# Substitutions in a minibinder against the mitochondrial 10 kDa chaperonin

A loop tyrosine was the only aromatic residue at this site on the mitochondrial 10 kDa chaperonin, a surface otherwise made of charged, polar and aliphatic side chains.

Target sequence: MMKRLIPTFNRILVQRVIQPAKTESGILLPEKSSKLNSGKVIAVGPGSRDKDGKLIPVSVKEGDTVLLPEYGGTQVKLGENEYHLFRDEDVLGTLHED

Starting binder, 90 residues with three helices: GLRLLRLIMNHIMRAARNRRHRRYYRYRIPEFEEELEEVLEAIRRARRQGGNSRRRREQLRREEEEMRRMLREFRAFKREWRREMAREEQ

Modelled complex:
Amino acid sequence: MMKRLIPTFNRILVQRVIQPAKTESGILLPEKSSKLNSGKVIAVGPGSRDKDGKLIPVSVKEGDTVLLPEYGGTQVKLGENEYHLFRDEDVLGTLHED
Amino acid sequence: GLRLLRLIMNHIMRAARNRRHRRYYRYRIPEFEEELEEVLEAIRRARRQGGNSRRRREQLRREEEEMRRMLREFRAFKREWRREMAREEQ
């Protein structure tokens, strides 16, 4: 059972995915890139408002796998699991399989 | 795949221009160049060892070509970045 934390504003809650990455041919990618991590989006905030008050929703959705910057984020522990809060604008991109 | 490594490379090249992160990237840039070189060498080693299927041989060939392109791009970026750093120390 996952506890629910609903981020505020344009924040997203991510859980880091610790898996070595490989090339198509099976060559391992460097693990020494410790400052860049992937994560699964667990929850997203409602977004932020522009100067006119219009809601700008976050750019990612629950279930996405995202690349996270090497710097930043706030650790949050919910039960036995550790998560991180990031702003959606700090996410480097989304990863898709297929 | 190598698409992931290219995304990381592009992030580093973009983020190193931010003055708030400059000190961190002074050390990260040469480290990442070494990481790219390690991947390229691992691909070249796998190609030399034989025992690969036709499909895997073609995949390794494409990956080596892409890694050579990425390393050229990153090295060009590193040269430009070092010139930028030298100008700012005046």

All structures and outcomes were computational predictions, and none was confirmed by experiment. Each round was compared with the parent sequence, the best design up to that point.

## Round 1: A42R + E63D

A42R + E63D ranked worse, and the binder could not be placed reliably. Binder A42 had grazed target I27, while binder E63 had hydrogen-bonded to the target's T23–S25 loop. Aspartate may have been too short, or arginine too bulky.

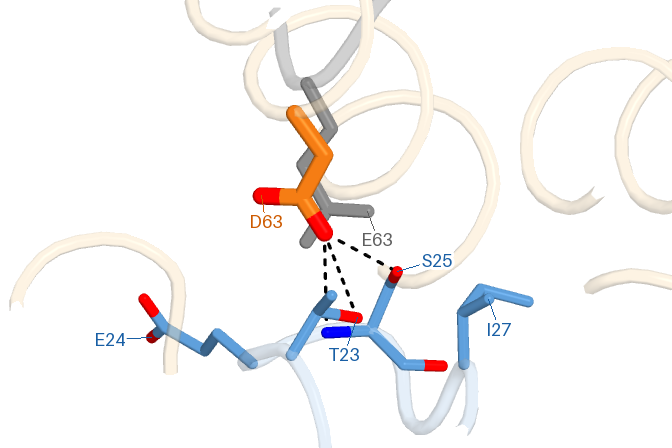
E63D near target T23, E24 and S25, with the old side chain gray, the new one orange and target residues blue. Here and below, any dashes link polar atoms that lie close in one sampled model; the discussion ignores those that don't recur across predictions.

## Round 2: G1A + L4W + F32Y

G1A + L4W + F32Y gave a poorer predicted binder with an uncertain pose. Binder G1 had shared a backbone hydrogen bond with target K22, L4 had rested on target L67, and F32 had brushed target S33. Crowding by tryptophan was one possible cause.

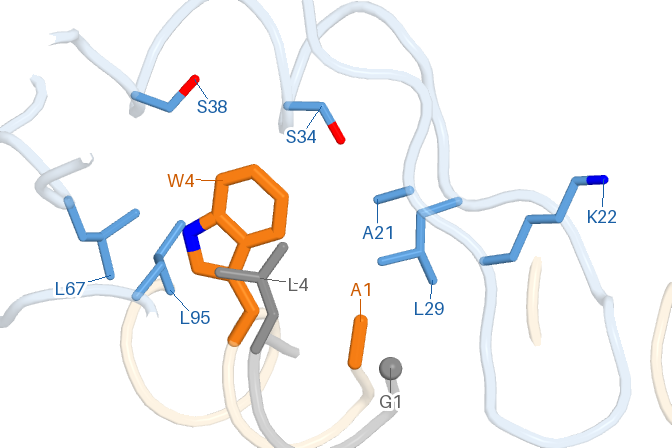
L4W and G1A near target K22, L29 and L67.

## Round 3: E63K

E63K alone was predicted to be very harmful and left no dependable pose. In binder helix 3, the glutamate had hydrogen-bonded to the target's T23 and S25 hydroxyls and E24–S25 backbone. Lysine cannot accept such bonds, which probably outweighed any attraction to target E24.

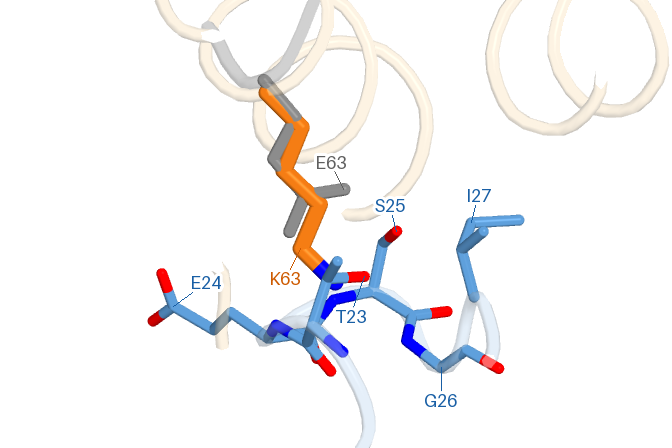
E63K laid onto the parent's pose, beside target T23, E24 and S25.

## Round 4: L5F + H11V

With L5F + H11V, the modelled interface deteriorated and became ill-defined. In binder helix 1, L5 had skimmed target L29 and P30, and H11 had leaned on target L92. Neither substitution could be blamed individually.

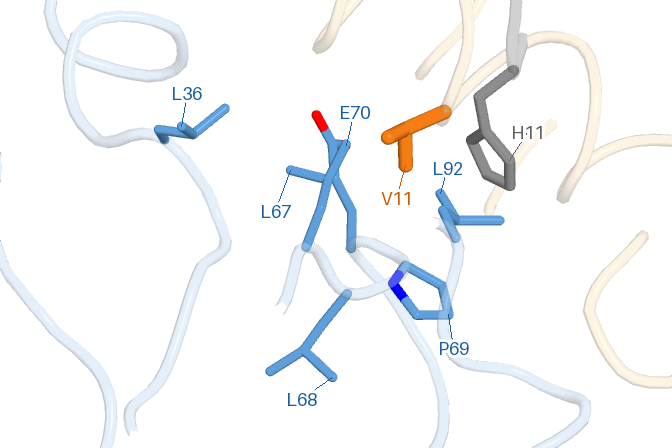
H11V near target L67, L68 and L92.

## Round 5: H11Y + E35Q + E63R

H11Y + E35Q + E63R ranked far worse, with no trustworthy placement. Binder H11 had touched target L92, and E35 had engaged target P30 and S33. Losing the hydrogen-bond acceptor at binder position 63 could have sufficed, judging from round 3.

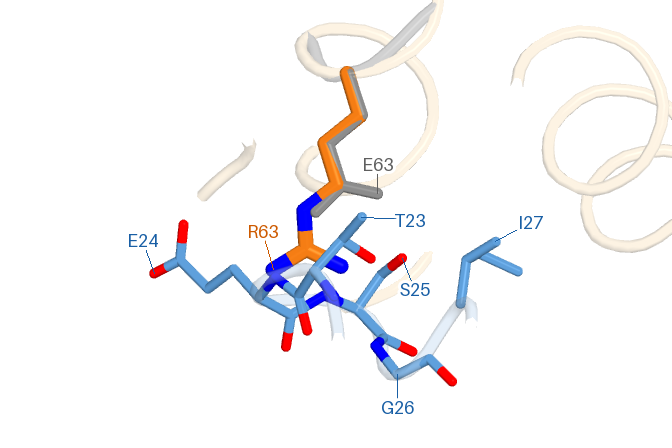
E63R laid onto the parent's pose, beside target T23, E24 and S25.

## Round 6: E35D + R56N

E35D + R56N was predicted to be harmless but was not kept. In binder helix 2, D35 retained contact with target P30 and S33 and added a salt bridge to target K32. Binder N56 touched target S25 without arginine's backbone hydrogen bond, so gains and losses may have cancelled.

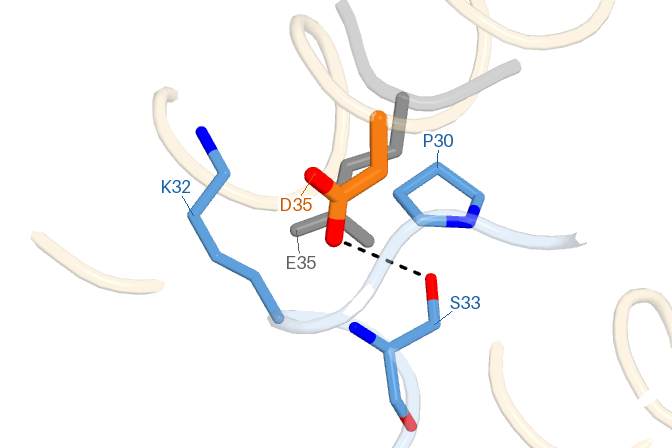
E35D beside target P30, K32 and S33.

## Round 7: L4M

L4M ranked about the same, and the parent sequence stayed. Methionine lay against target L67 as leucine had, consistent with an exchange between hydrophobic side chains of similar size.

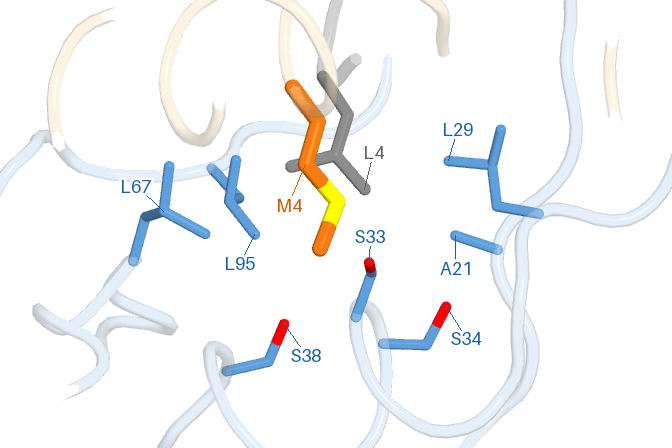
L4M near target L29, L67 and L95.

## Round 8: E35Y + R62Y

E35Y + R62Y was expected to reduce affinity, and no convincing pose emerged. Binder E35 had hydrogen-bonded to target S33, and R62 had formed a salt bridge with target E24. Bulky, neutral rings may have suited these polar partners poorly.

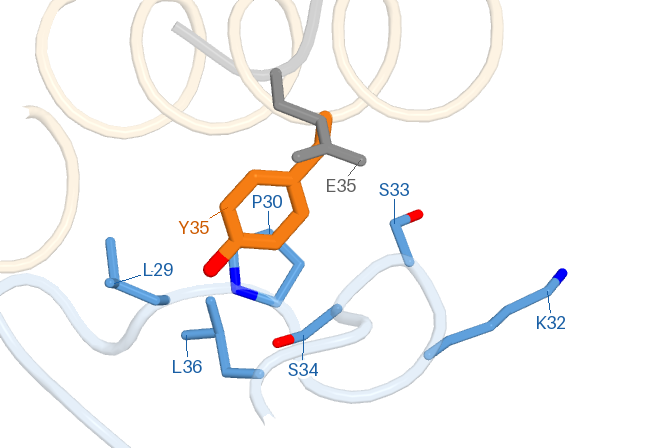
E35Y near target P30, K32 and S33.

## Round 9: L4Y + E63N

L4Y + E63N made a much poorer predicted binder, with its placement unresolved. Asparagine, shorter and uncharged, probably could not reproduce glutamate's hold on target T23–S25. Tyrosine may also have fitted badly where leucine had met target L67.

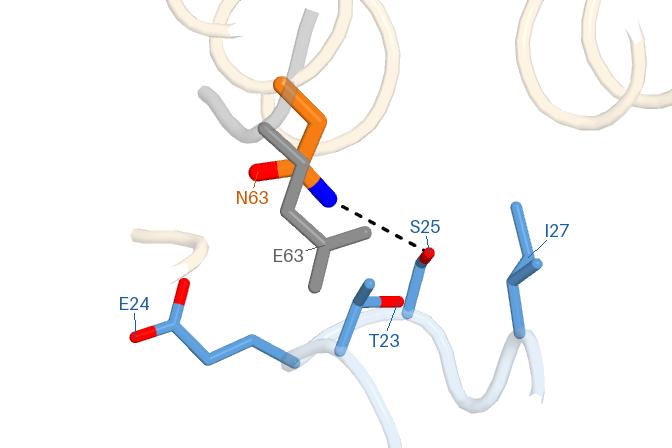
E63N near target T23, E24 and S25.

## Round 10: I8M + R56Q

I8M + R56Q ranked worse and yielded no reliable pose. Binder I8 had lacked a steady partner, while R56 had bonded to the backbone of target S25. That bond had been dispensable in round 6, so the contacts did not explain the decline.

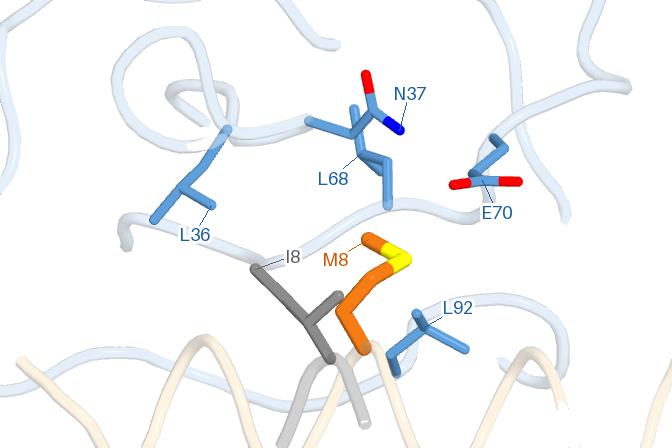
I8M near target L36, N37 and E70.

## Round 11: L4Q + I8A + H11S

L4Q + I8A + H11S improved the modelled interface and became the parent sequence. Binder position 4 switched from target L67 to Q19, and A8 lightly touched target N37 and E70. Where histidine had met target L92, binder S11 contacted target L67 and hydrogen-bonded to the target's L68 backbone. Smaller side chains may have let helix 1 settle differently, though no substitution was isolated.

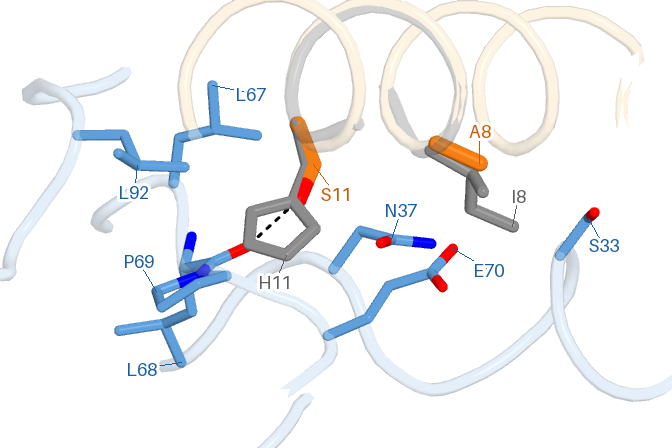
H11S and I8A near target N37, L67 and L68, with the old binder laid onto the new pose.

## Round 12: N18R + Q59L

N18R + Q59L was predicted to be helpful and was carried forward. Binder loop residue N18 had scarcely reached target D90, whereas arginine hydrogen-bonded to the target's E89–V91 backbone and lay against its D90 and L92. Binder L59 kept glutamine's packing against target E24 and S25, and binder R55 gained a salt bridge to target E24. Either substitution could have been responsible.

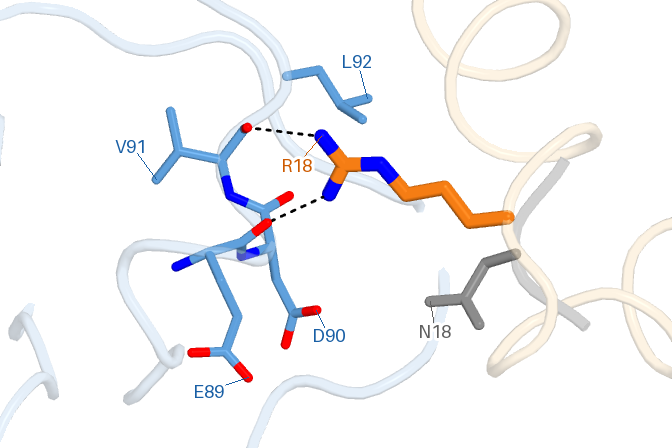
N18R beside target E89, D90, V91 and L92.

## Round 13: L7E

L7E was predicted to be harmful. Binder L7 had by now settled against target L95, which glutamate only grazed, along with target L36 and L67. A charge among these leucines was probably unfavorable, and binder A15 also lost contact with target P69.

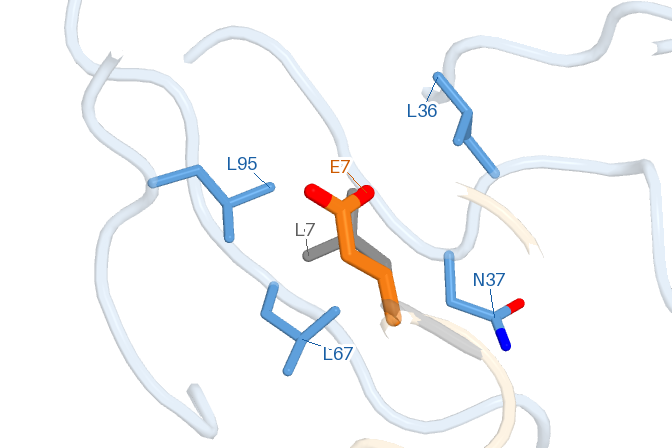
L7E near target L36, L67 and L95.

## Round 14: R14N + H21W + Y24L

R14N + H21W + Y24L left the ranking essentially unchanged and was set aside. Binder W21 packed against target P69, Y71 and D90, which histidine had only skimmed. Possibly offsetting this, binder positions 14 and 24 lost their hydrogen bonds to the target's L92 backbone and E70, respectively.

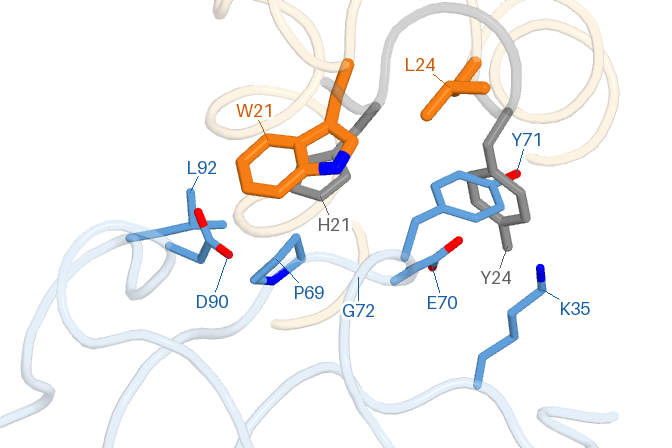
H21W and Y24L near target P69, E70, Y71 and D90.

## Round 15: R18Q

R18Q was predicted to be neutral, so arginine stayed. Glutamine gave up the bonds to the target's E89–V91 backbone, while binder H21 and Y25 gained contacts with target Y71. Either these compensated, or arginine contributed less than its contacts suggested.

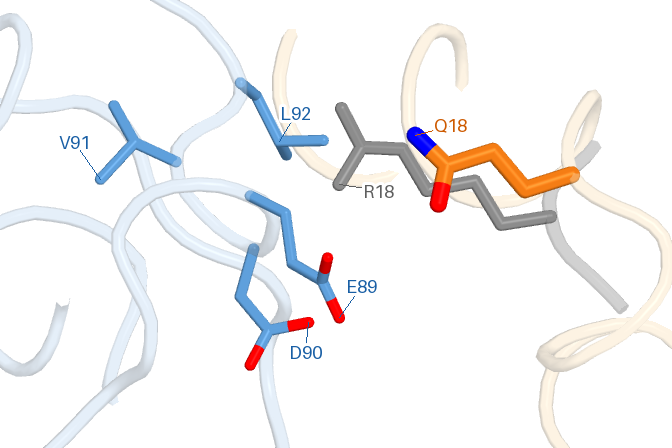
R18Q near target E89, D90, V91 and L92.

## Round 16: H21F

H21F ranked better and entered the parent sequence. In binder helix 2, phenylalanine turned histidine's glancing contacts with target P69, Y71 and D90 into steady packing. Its nonpolar face likely suited the proline and tyrosine rings.

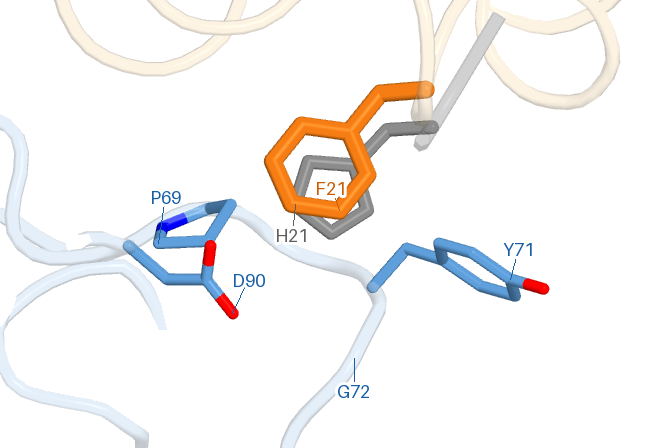
H21F beside target P69, Y71 and D90.

## Round 17: G1L + F21Y + E63T

The modelled interface deteriorated sharply with G1L + F21Y + E63T. Binder L1 lost the backbone bond to target K22, while Y21 stayed on target P69 and Y71 and hydrogen-bonded to target D90. Binder T63 made no steady contact, the likeliest cause given round 3.

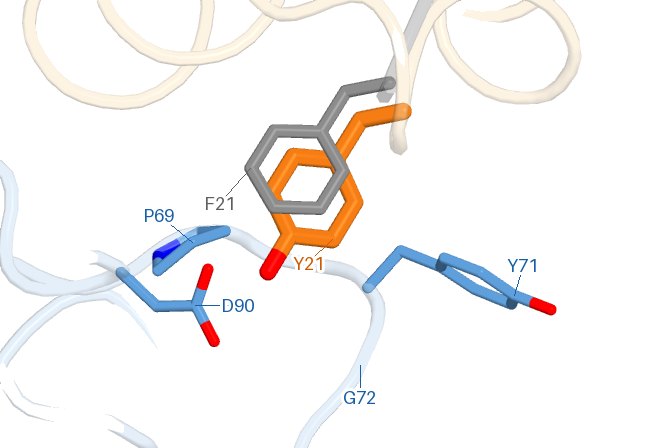
F21Y beside target P69, Y71 and D90.

## Round 18: Q4R + R14L

Q4R + R14L was expected to enhance affinity and was adopted. Binder R4 kept glutamine's contacts with target Q19 and L29, reached target S34, and hydrogen-bonded to the target's S33 and P30 backbone. Binder L14 still rested on target L92, without arginine's backbone bond. Longer reach at position 4, hydrophobic matching at 14, or both may have helped.

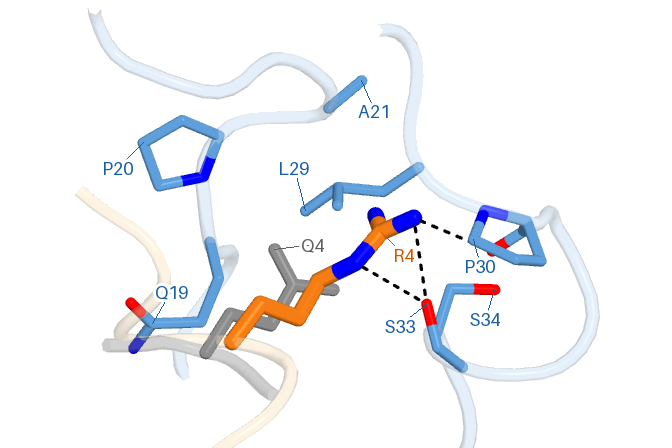
Q4R among target Q19, L29, P30 and S33.

## What this target wants from a binder

The round 18 design was the overall best. Carrying L4R + I8A + H11S + R14L + N18R + H21F + Q59L, it ranked far better than the start, with a confidently predicted interface.

Final sequence: GLRRLRLAMNSIMLAARRRRFRRYYRYRIPEFEEELEEVLEAIRRARRQGGNSRRRRELLRREEEEMRRMLREFRAFKREWRREMAREEQ

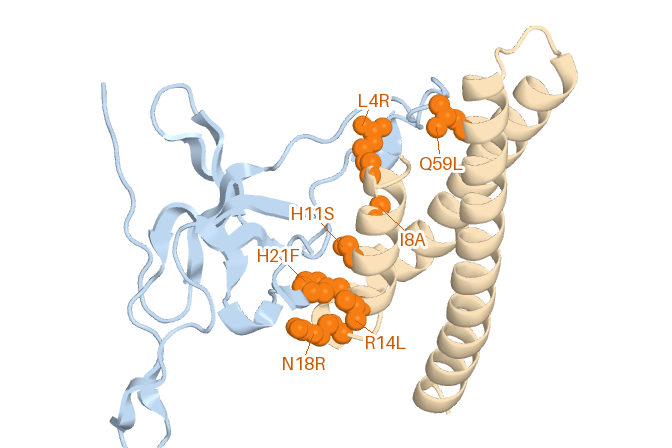
The final complex, with the target pale blue, the binder pale orange and side chains that differ from the start as orange spheres.

The predictions most clearly favored glutamate at binder position 63, accepting hydrogen bonds from target T23–S25. Single substitutions also supported leucine at 7, against target L95, and phenylalanine at 21, against target P69 and Y71.

Other preferences emerged only in combination: a long hydrogen-bond donor at binder position 4, small residues at 8 and 11, and leucines at 14 and 59. Arginine and glutamine ranked alike at 18.

The predictions argued against replacing binder E63, since every variant that did so ranked worse, and against an acidic residue at 7. Aromatics at 4 also fared poorly, though always alongside other substitutions.